Biochemist: The target is a putative cellulose synthase (UDP-forming) chromatin regulator of the PHD family, from Trifolieae.

Target sequence: MAALSAPLCRICFKDVGKTVDGEPFIACSVCVYPVCRLCYEDEREDGKQSCPQCNTRYKRHKGRQSL

Starting binder: SEELIREFREELMEVKMEAYMKLAEEYFESEKDKRRFGRMLSRGINEIVKGGNPREVLSRQIKDERVKGRIDEYIEKFERVVERNKEKIRRELG

Predicted complex (target, then binder):
């Protein structure tokens, strides 16, 4: 258990997963703390809405262009 | 140093993974509740890295009565990681 450097979610330890474009899902672009989409959504829905490592607030998008 | 802080975070993460793997399935039925437990542990680690006391931090973050009696053994493991790493950081800075 010496390395959690693989793309496992640091919250639930499941695979971080990929976007529809096949790129790794990145919740926090500042520190790249690995968090899967479900844990990211949970944080946005009923949490602090910020990265647990660097505390940078997650940006909100409606799934389309934001104005 | 940033390398020492990174190692410190990794050691804390290993204890967190142990706590999560042993406790989440046993005490929480829904996947959302398991993820919430994981989130509270992660917030605790972040505070610990910034100098927070593990017992105070985790007692505040982990209030769910279902796991309260079992979390103490992991708090002790977190405390040992903190003590070990304080010595390394102090030596490097001193």
């Amino acid at each position: 258990m010496a390395a959690l450097s693989a793309p496992l979610c640091r919250i639930c330890f499941k695979d971080v997963g990929k976007t529809v474009d096949g790129e790794p899902f990145i919740a926090c672009s500042v520190c790249v703390y690995p968090v899967c989409r479900l844990c990211y959504e949970d944080e946005r829905e009923d949490g602090k809405q910020s990265c647990p490592q660097c505390n940078t607030r997650y940006k909100r998008h409606k799934g389309r262009q934001s104005l | 140093s940033e390398e020492l802080i990174r190692e410190f975070r990794e050691e804390l993460m290993e204890v967190k993974m142990e706590a999560y793997m042993k406790l989440a399935e046993e005490y929480f039925e829904s996947e959302k509740d398991k993820r919430r437990f994981g989130r509270m542990l992660s917030r605790g680690i972040n505070e610990i890295v910034k100098g927070g006391n593990p017992r105070e931090v985790l007692s505040r973050q982990i209030k769910d009565e279902r796991v309260k009696g079992r979390i103490d053994e992991y708090i002790e493991k977190f405390e040992r990681v903190v003590e070990r790493n304080k010595e390394k950081i102090r030596r490097e800075l001193g």

Structural biologist: All structures and outcomes here are computed predictions, not measurements.

Biochemist: The first trial changes binder arginine 35 to glutamate and glycine 38 to alanine, in helix 2. Arg35 rests against target Leu38 and Cys39 and forms a salt bridge with Asp42; Gly38 grazes target Ile11. Harmful or helpful?

Structural biologist: Very harmful, by prediction, and the binder finds no reliable placement. Glutamate may repel target Asp42, though alanine could also contribute.

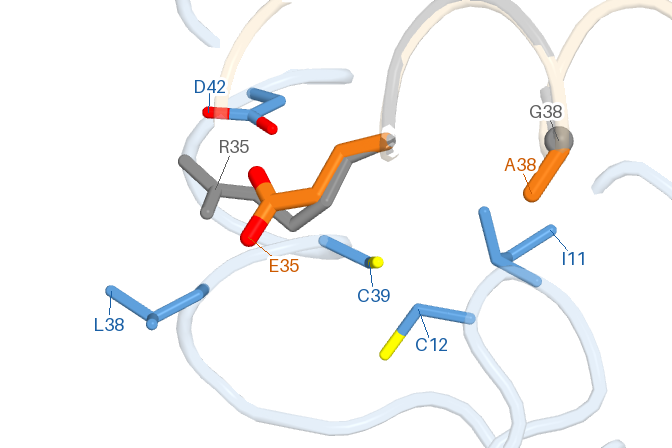
Arginine 35 to glutamate and glycine 38 to alanine, laid onto the earlier pose near target Ile11, Leu38 and Asp42, with old side chains gray, new ones orange and target residues blue. In every panel, a dashed line is a polar contact in that particular model; the text counts only contacts that most of the models share.

Biochemist: What is your verdict on arginine 9 to lysine with glutamate 10 to asparagine, in helix 1? Arg9 leans on target Gln53; Glu10 has no lasting partner.

Structural biologist: Neutral; predicted binding is flat. Neither new residue holds a contact, so touching Gln53 seems dispensable here.

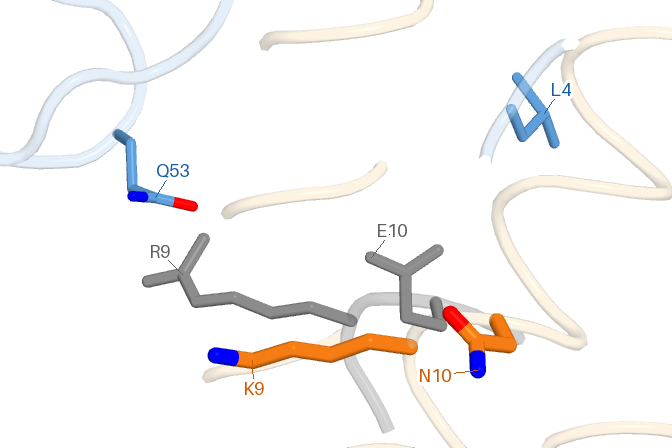
Arginine 9 to lysine and glutamate 10 to asparagine, near target Leu4 and Gln53.

Biochemist: How does changing only that unpartnered glutamate 10 to glutamine compare with the best design so far?

Structural biologist: It is expected to bind about as well. Glutamine also stays free of the target, so the lost charge probably matters little.

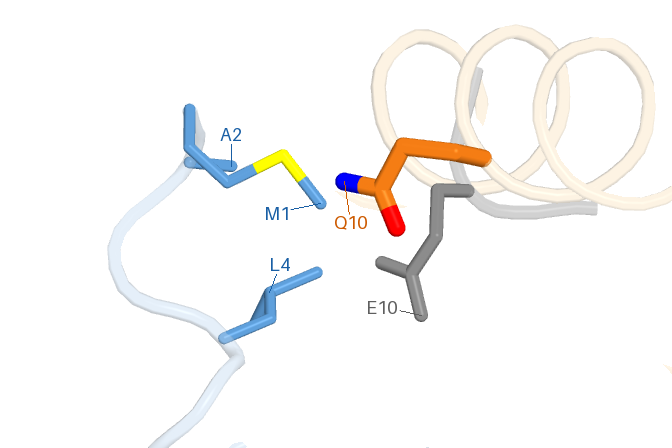
Glutamate 10 to glutamine, near target Met1, Ala2 and Leu4.

Biochemist: Methionine 13, in helix 1, touches target Arg10 and Phe13; arginine 39, in helix 2, pairs with target Glu43 and Asp46. Does changing methionine 13 to leucine and arginine 39 to histidine weaken binding?

Structural biologist: No, predicted binding looks unaffected. Leu13 keeps the same partners, while His39 lies against target Ile11, Cys39 and Glu43. Binder Lys32 now pairs with Asp46, perhaps offsetting the lost salt bridges.

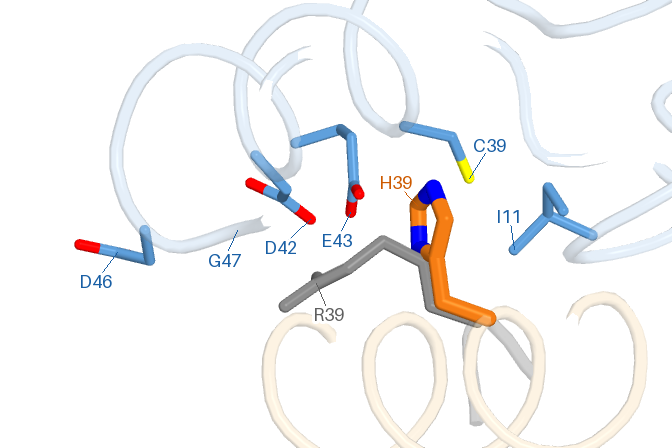
Arginine 39 to histidine, near target Ile11, Cys39, Glu43 and Asp46.

Biochemist: Does arginine 35 to glutamine, at the spot beside target Leu38, Cys39 and Asp42, help or hurt?

Structural biologist: It hurts predicted binding greatly, leaving no trustworthy pose. This lone edit shows that Arg35 matters, probably because it combines a long packing surface with a positive tip for Asp42.

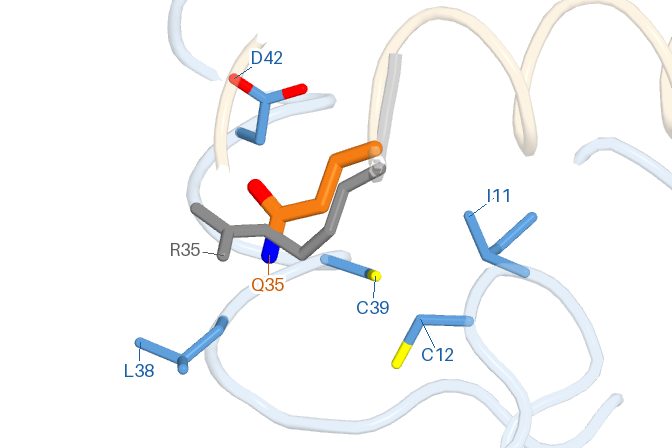
Arginine 35 to glutamine, near target Leu38, Cys39 and Asp42.

Biochemist: Is changing the unengaged glutamate 10 to tyrosine harmful or helpful?

Structural biologist: Neither, in the prediction. The ring finds no stable partner, which may explain it. Elsewhere, binder Lys16 gains a hydrogen bond to target Tyr33, and Met13 leaves target Phe13.

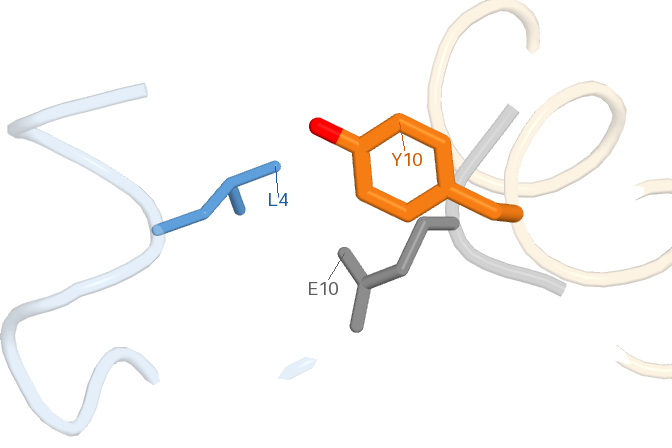
Glutamate 10 to tyrosine, near target Leu4.

Biochemist: Your verdict on glutamate 10 to valine with arginine 35 to methionine? The glutamate is free; the arginine meets target Leu38, Cys39 and Asp42.

Structural biologist: Unfavourable; predicted binding goes down. Val10 stays unengaged. Met35 touches all of arginine's partners but cannot form the salt bridge, the likelier cause given the tolerance at position 10.

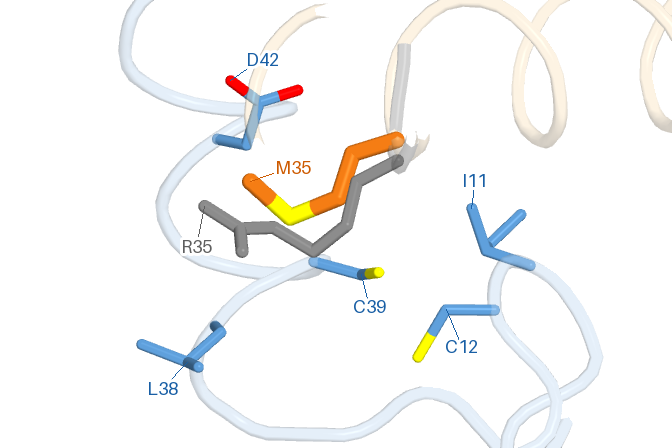
Arginine 35 to methionine, near target Leu38, Cys39 and Asp42.

Biochemist: Asparagine 46, in helix 2, hydrogen-bonds to the backbone of target Pro52. How does asparagine 46 to glutamate compare?

Structural biologist: Modelled binding is much the same. Glu46 rests on target Gln53 instead, and new hydrogen bonds from binder Ser42 and Arg43 may compensate.

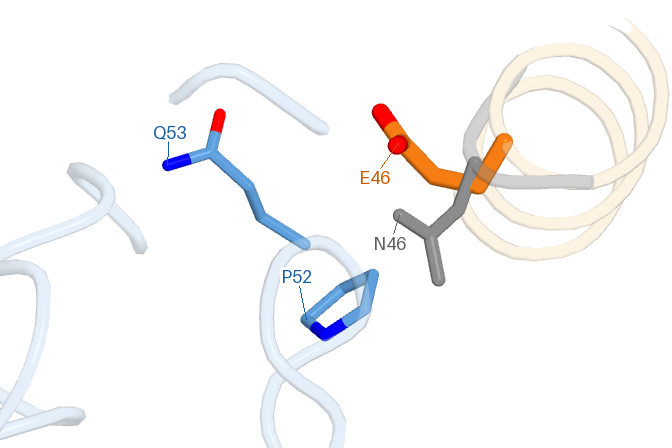
Asparagine 46 to glutamate, near target Pro52 and Gln53.

Biochemist: Lysine 16, in helix 1, touches target Phe13 and hydrogen-bonds to the Arg10 backbone. Arginine 43, in helix 2, pairs with target Glu43 and contacts Lys48. Does lysine 16 to asparagine with arginine 43 to tyrosine weaken binding?

Structural biologist: No, it strengthens predicted binding, and this becomes the best design so far. Tyr43 lies against target Glu43 and Lys48, hydrogen-bonding to Glu43 and the Lys48 backbone. Asn16 only brushes its neighbours, and binder Arg39 loses its bridge to Glu43. A ring with a polar tip plausibly suits those long target side chains, but neither edit can take sole credit.

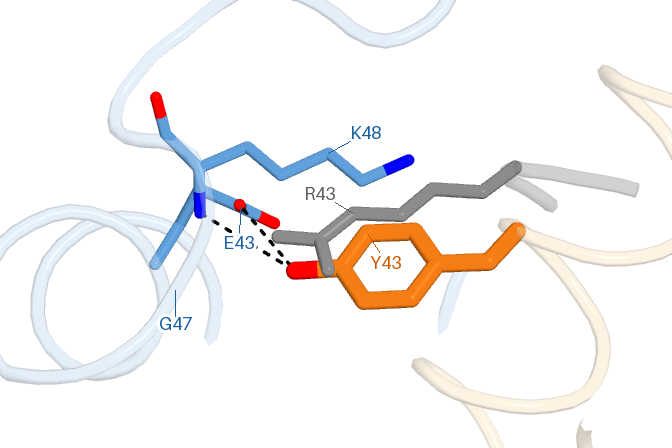
Arginine 43 to tyrosine, near target Glu43, Gly47 and Lys48.

Biochemist: Methionine 17, in helix 1, sits on target Phe13; lysine 50, in helix 2, skims target Asn55. Does methionine 17 to arginine with lysine 50 to asparagine help or hurt?

Structural biologist: Neither, as computed. Arg17 still meets Phe13, perhaps through its long carbon chain, and Asn50 gives up only a marginal contact.

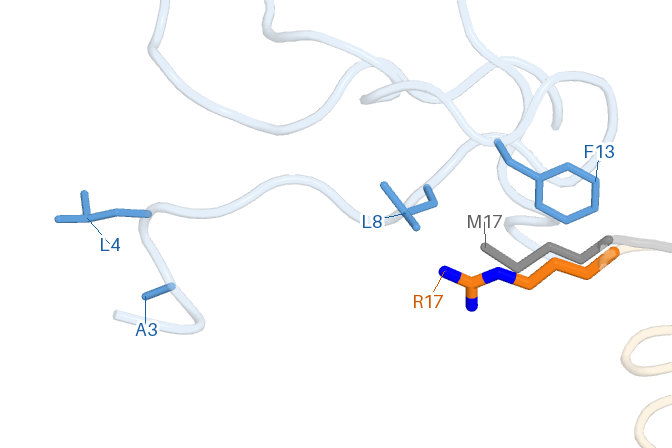
Methionine 17 to arginine, near target Ala3, Leu4 and Phe13.

Biochemist: Is tyrosine 20 to lysine with tyrosine 43 to arginine harmful or helpful? Tyr20, in helix 1, covers target Cys12 and Phe13; Tyr43 holds target Glu43 and Lys48.

Structural biologist: Predicted to be very harmful. Lys20 touches target Ile11 and Phe13 but not Cys12, and binder Met21 leaves Phe13. Arg43 regains its salt bridge and reaches target Ser50 and Pro52. Losing either ring could be responsible; more contacts do not guarantee improvement.

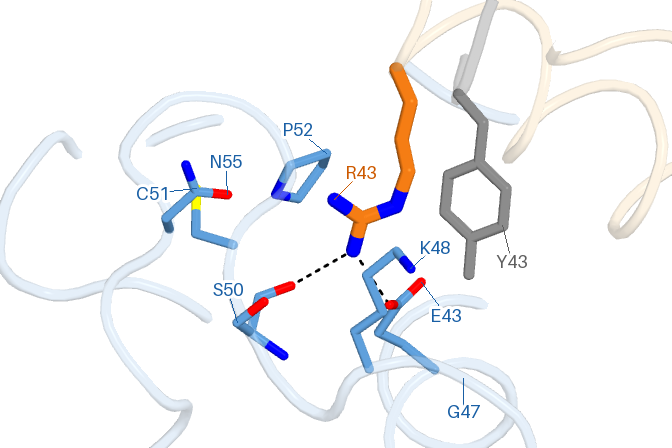
Tyrosine 43 to arginine, near target Glu43, Lys48, Ser50 and Pro52.

Biochemist: Your verdict on arginine 35 to tyrosine with tyrosine 43 to asparagine? These are the residues at target Asp42 and at Glu43 and Lys48, respectively.

Structural biologist: Strongly unfavourable; predicted binding drops far. Tyr35 contacts target Ile11 and Cys39 and hydrogen-bonds to Glu43, but abandons Asp42. Asn43 seems too short to hold the target. Both losses may count.

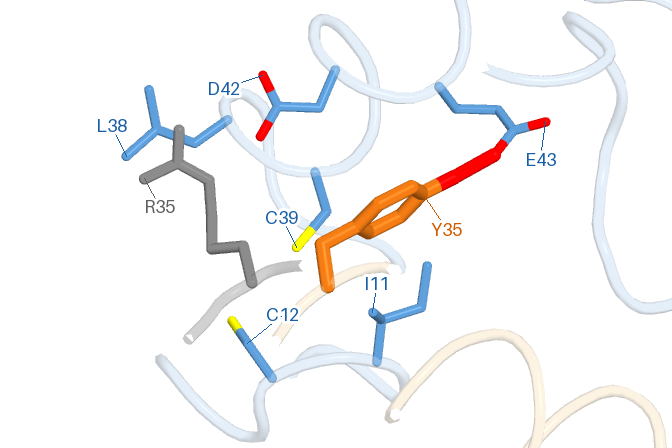
Arginine 35 to tyrosine, near target Ile11, Cys39, Asp42 and Glu43.

Biochemist: How does tyrosine 20 to histidine with lysine 50 to glutamate compare? Tyr20 lies on target Cys12 and Phe13, and Lys50 just reaches target Asn55.

Structural biologist: It is expected to match the best design so far. His20 keeps both partners, suggesting a smaller ring suffices, while Glu50 stays clear of the target.

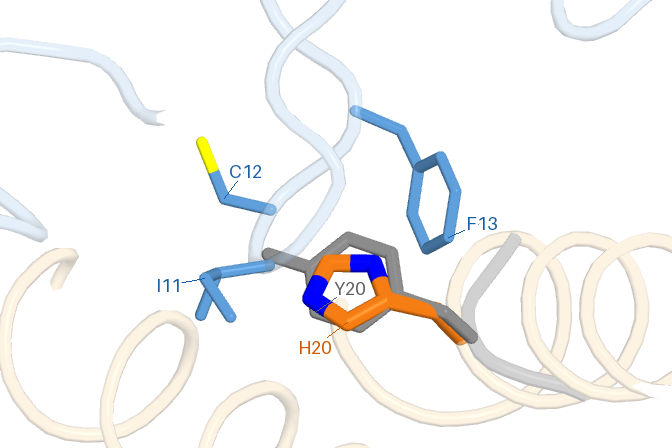
Tyrosine 20 to histidine, near target Cys12 and Phe13.

Biochemist: Does methionine 13 to valine, against target Arg10 and Phe13, weaken binding?

Structural biologist: No, it strengthens predicted binding, giving a new best design so far. Val13 keeps those partners and adds target Leu4. Binder Arg9 reaches target Tyr33, and binder Glu10 pairs with target Arg10, although Met21 leaves Phe13. The compact, branched side chain may let helix 1 settle more snugly.

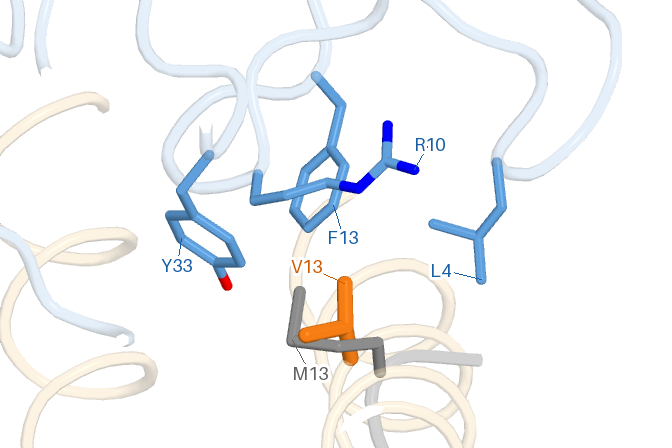
Methionine 13 to valine, near target Leu4, Arg10, Phe13 and Tyr33.

Biochemist: Does tyrosine 43 to leucine help or hurt, where the ring packs and hydrogen-bonds with target Glu43 and Lys48?

Structural biologist: It hurts predicted binding badly. Leu43 keeps no lasting contact. This isolates Tyr43's importance and suggests that hydrophobicity cannot replace its reach and hydroxyl.

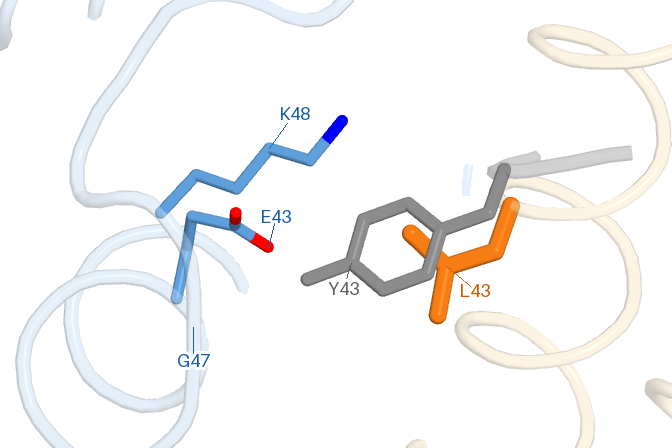
Tyrosine 43 to leucine, near target Glu43, Gly47 and Lys48.

Biochemist: Binder Glu10 now pairs with target Arg10, and Met17 touches target Ala3 and Phe13. Is glutamate 10 to glutamine with methionine 17 to isoleucine harmful or helpful?

Structural biologist: Harmful, by prediction. Gln10 loses the salt bridge, Ile17 retains only Phe13, and binder Val13 slips off Phe13. Glutamine was tolerated earlier, when there was no bridge to lose, so either edit might be loosening helix 1.

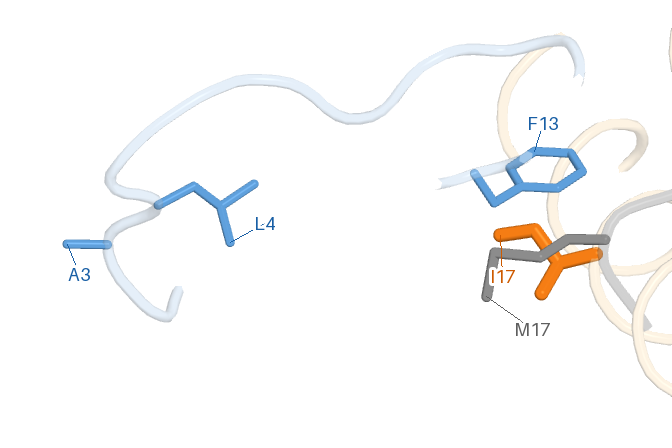
Methionine 17 to isoleucine, near target Ala3, Leu4 and Phe13.

Biochemist: Your verdict on tyrosine 20 to phenylalanine, over target Cys12 and Phe13?

Structural biologist: Neutral; computed binding holds steady. Phe20 makes the same contacts, so the hydroxyl appears unnecessary here.

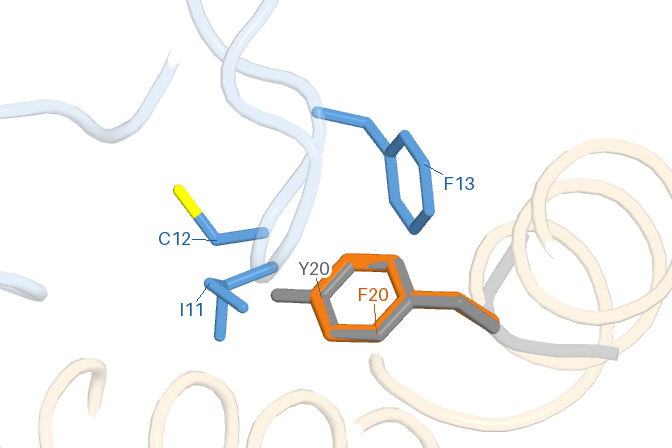
Tyrosine 20 to phenylalanine, near target Cys12 and Phe13.

Biochemist: How does glutamate 14 to tryptophan with arginine 36 to histidine compare? Glu14, in helix 1, touches target Leu4; Arg36, in helix 2, grazes target Asp46.

Structural biologist: It is predicted to bind about equally. Neither replacement stays on the target, suggesting that both positions are peripheral.

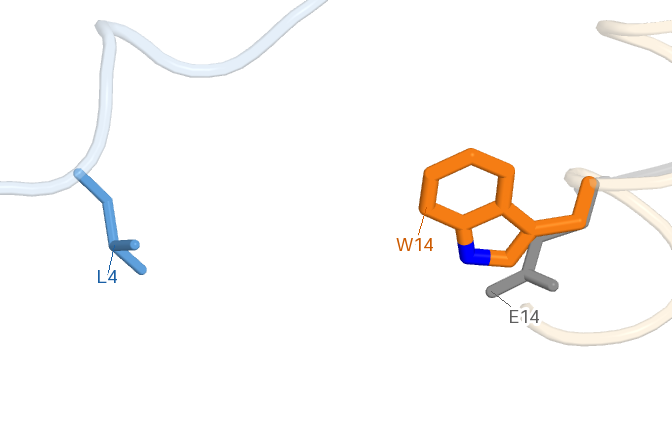
Glutamate 14 to tryptophan, near target Leu4.

Biochemist: Which design is best overall?

Structural biologist: The one carrying methionine 13 to valine, lysine 16 to asparagine and arginine 43 to tyrosine. It is predicted to bind far better than the start, with a confidently modelled interface.

Final binder: SEELIREFREELVEVNMEAYMKLAEEYFESEKDKRRFGRMLSYGINEIVKGGNPREVLSRQIKDERVKGRIDEYIEKFERVVERNKEKIRRELG

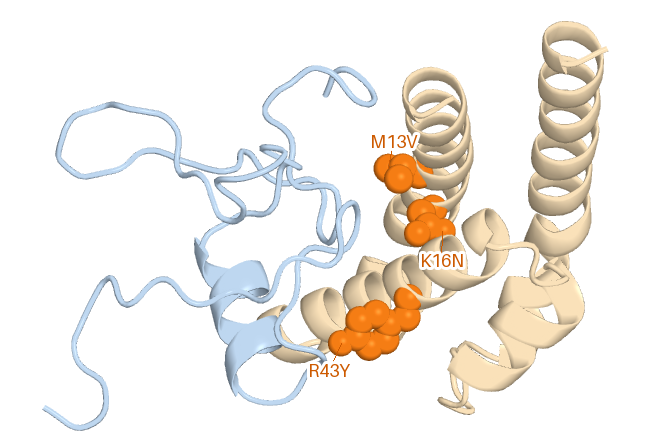
The whole final complex, target pale blue and binder pale orange, with side chains that differ from the start as orange spheres.

Biochemist: What does this target want from a binder?

Structural biologist: On helix 2, the predictions favor arginine at 35, packed against target Leu38 and Cys39 and paired with Asp42, and tyrosine at 43, packing and hydrogen-bonding with target Glu43 and Lys48. Binder Lys32 and Arg39 also face the target's acidic residues, though histidine at 39 was tolerated in one paired edit.

On helix 1, they favor covering target Phe13 with a compact valine at 13, a long side chain such as methionine at 17, and a ring at 20, where tyrosine, phenylalanine and histidine all serve. With Val13 present, Glu10 may be worth keeping for target Arg10. Binder positions 14, 36, 46 and 50 look permissive.

The predictions argue against removing the positive charge at 35 or putting leucine at 43 and, less certainly because those edits came in pairs, against asparagine at 43, lysine at 20 and isoleucine at 17.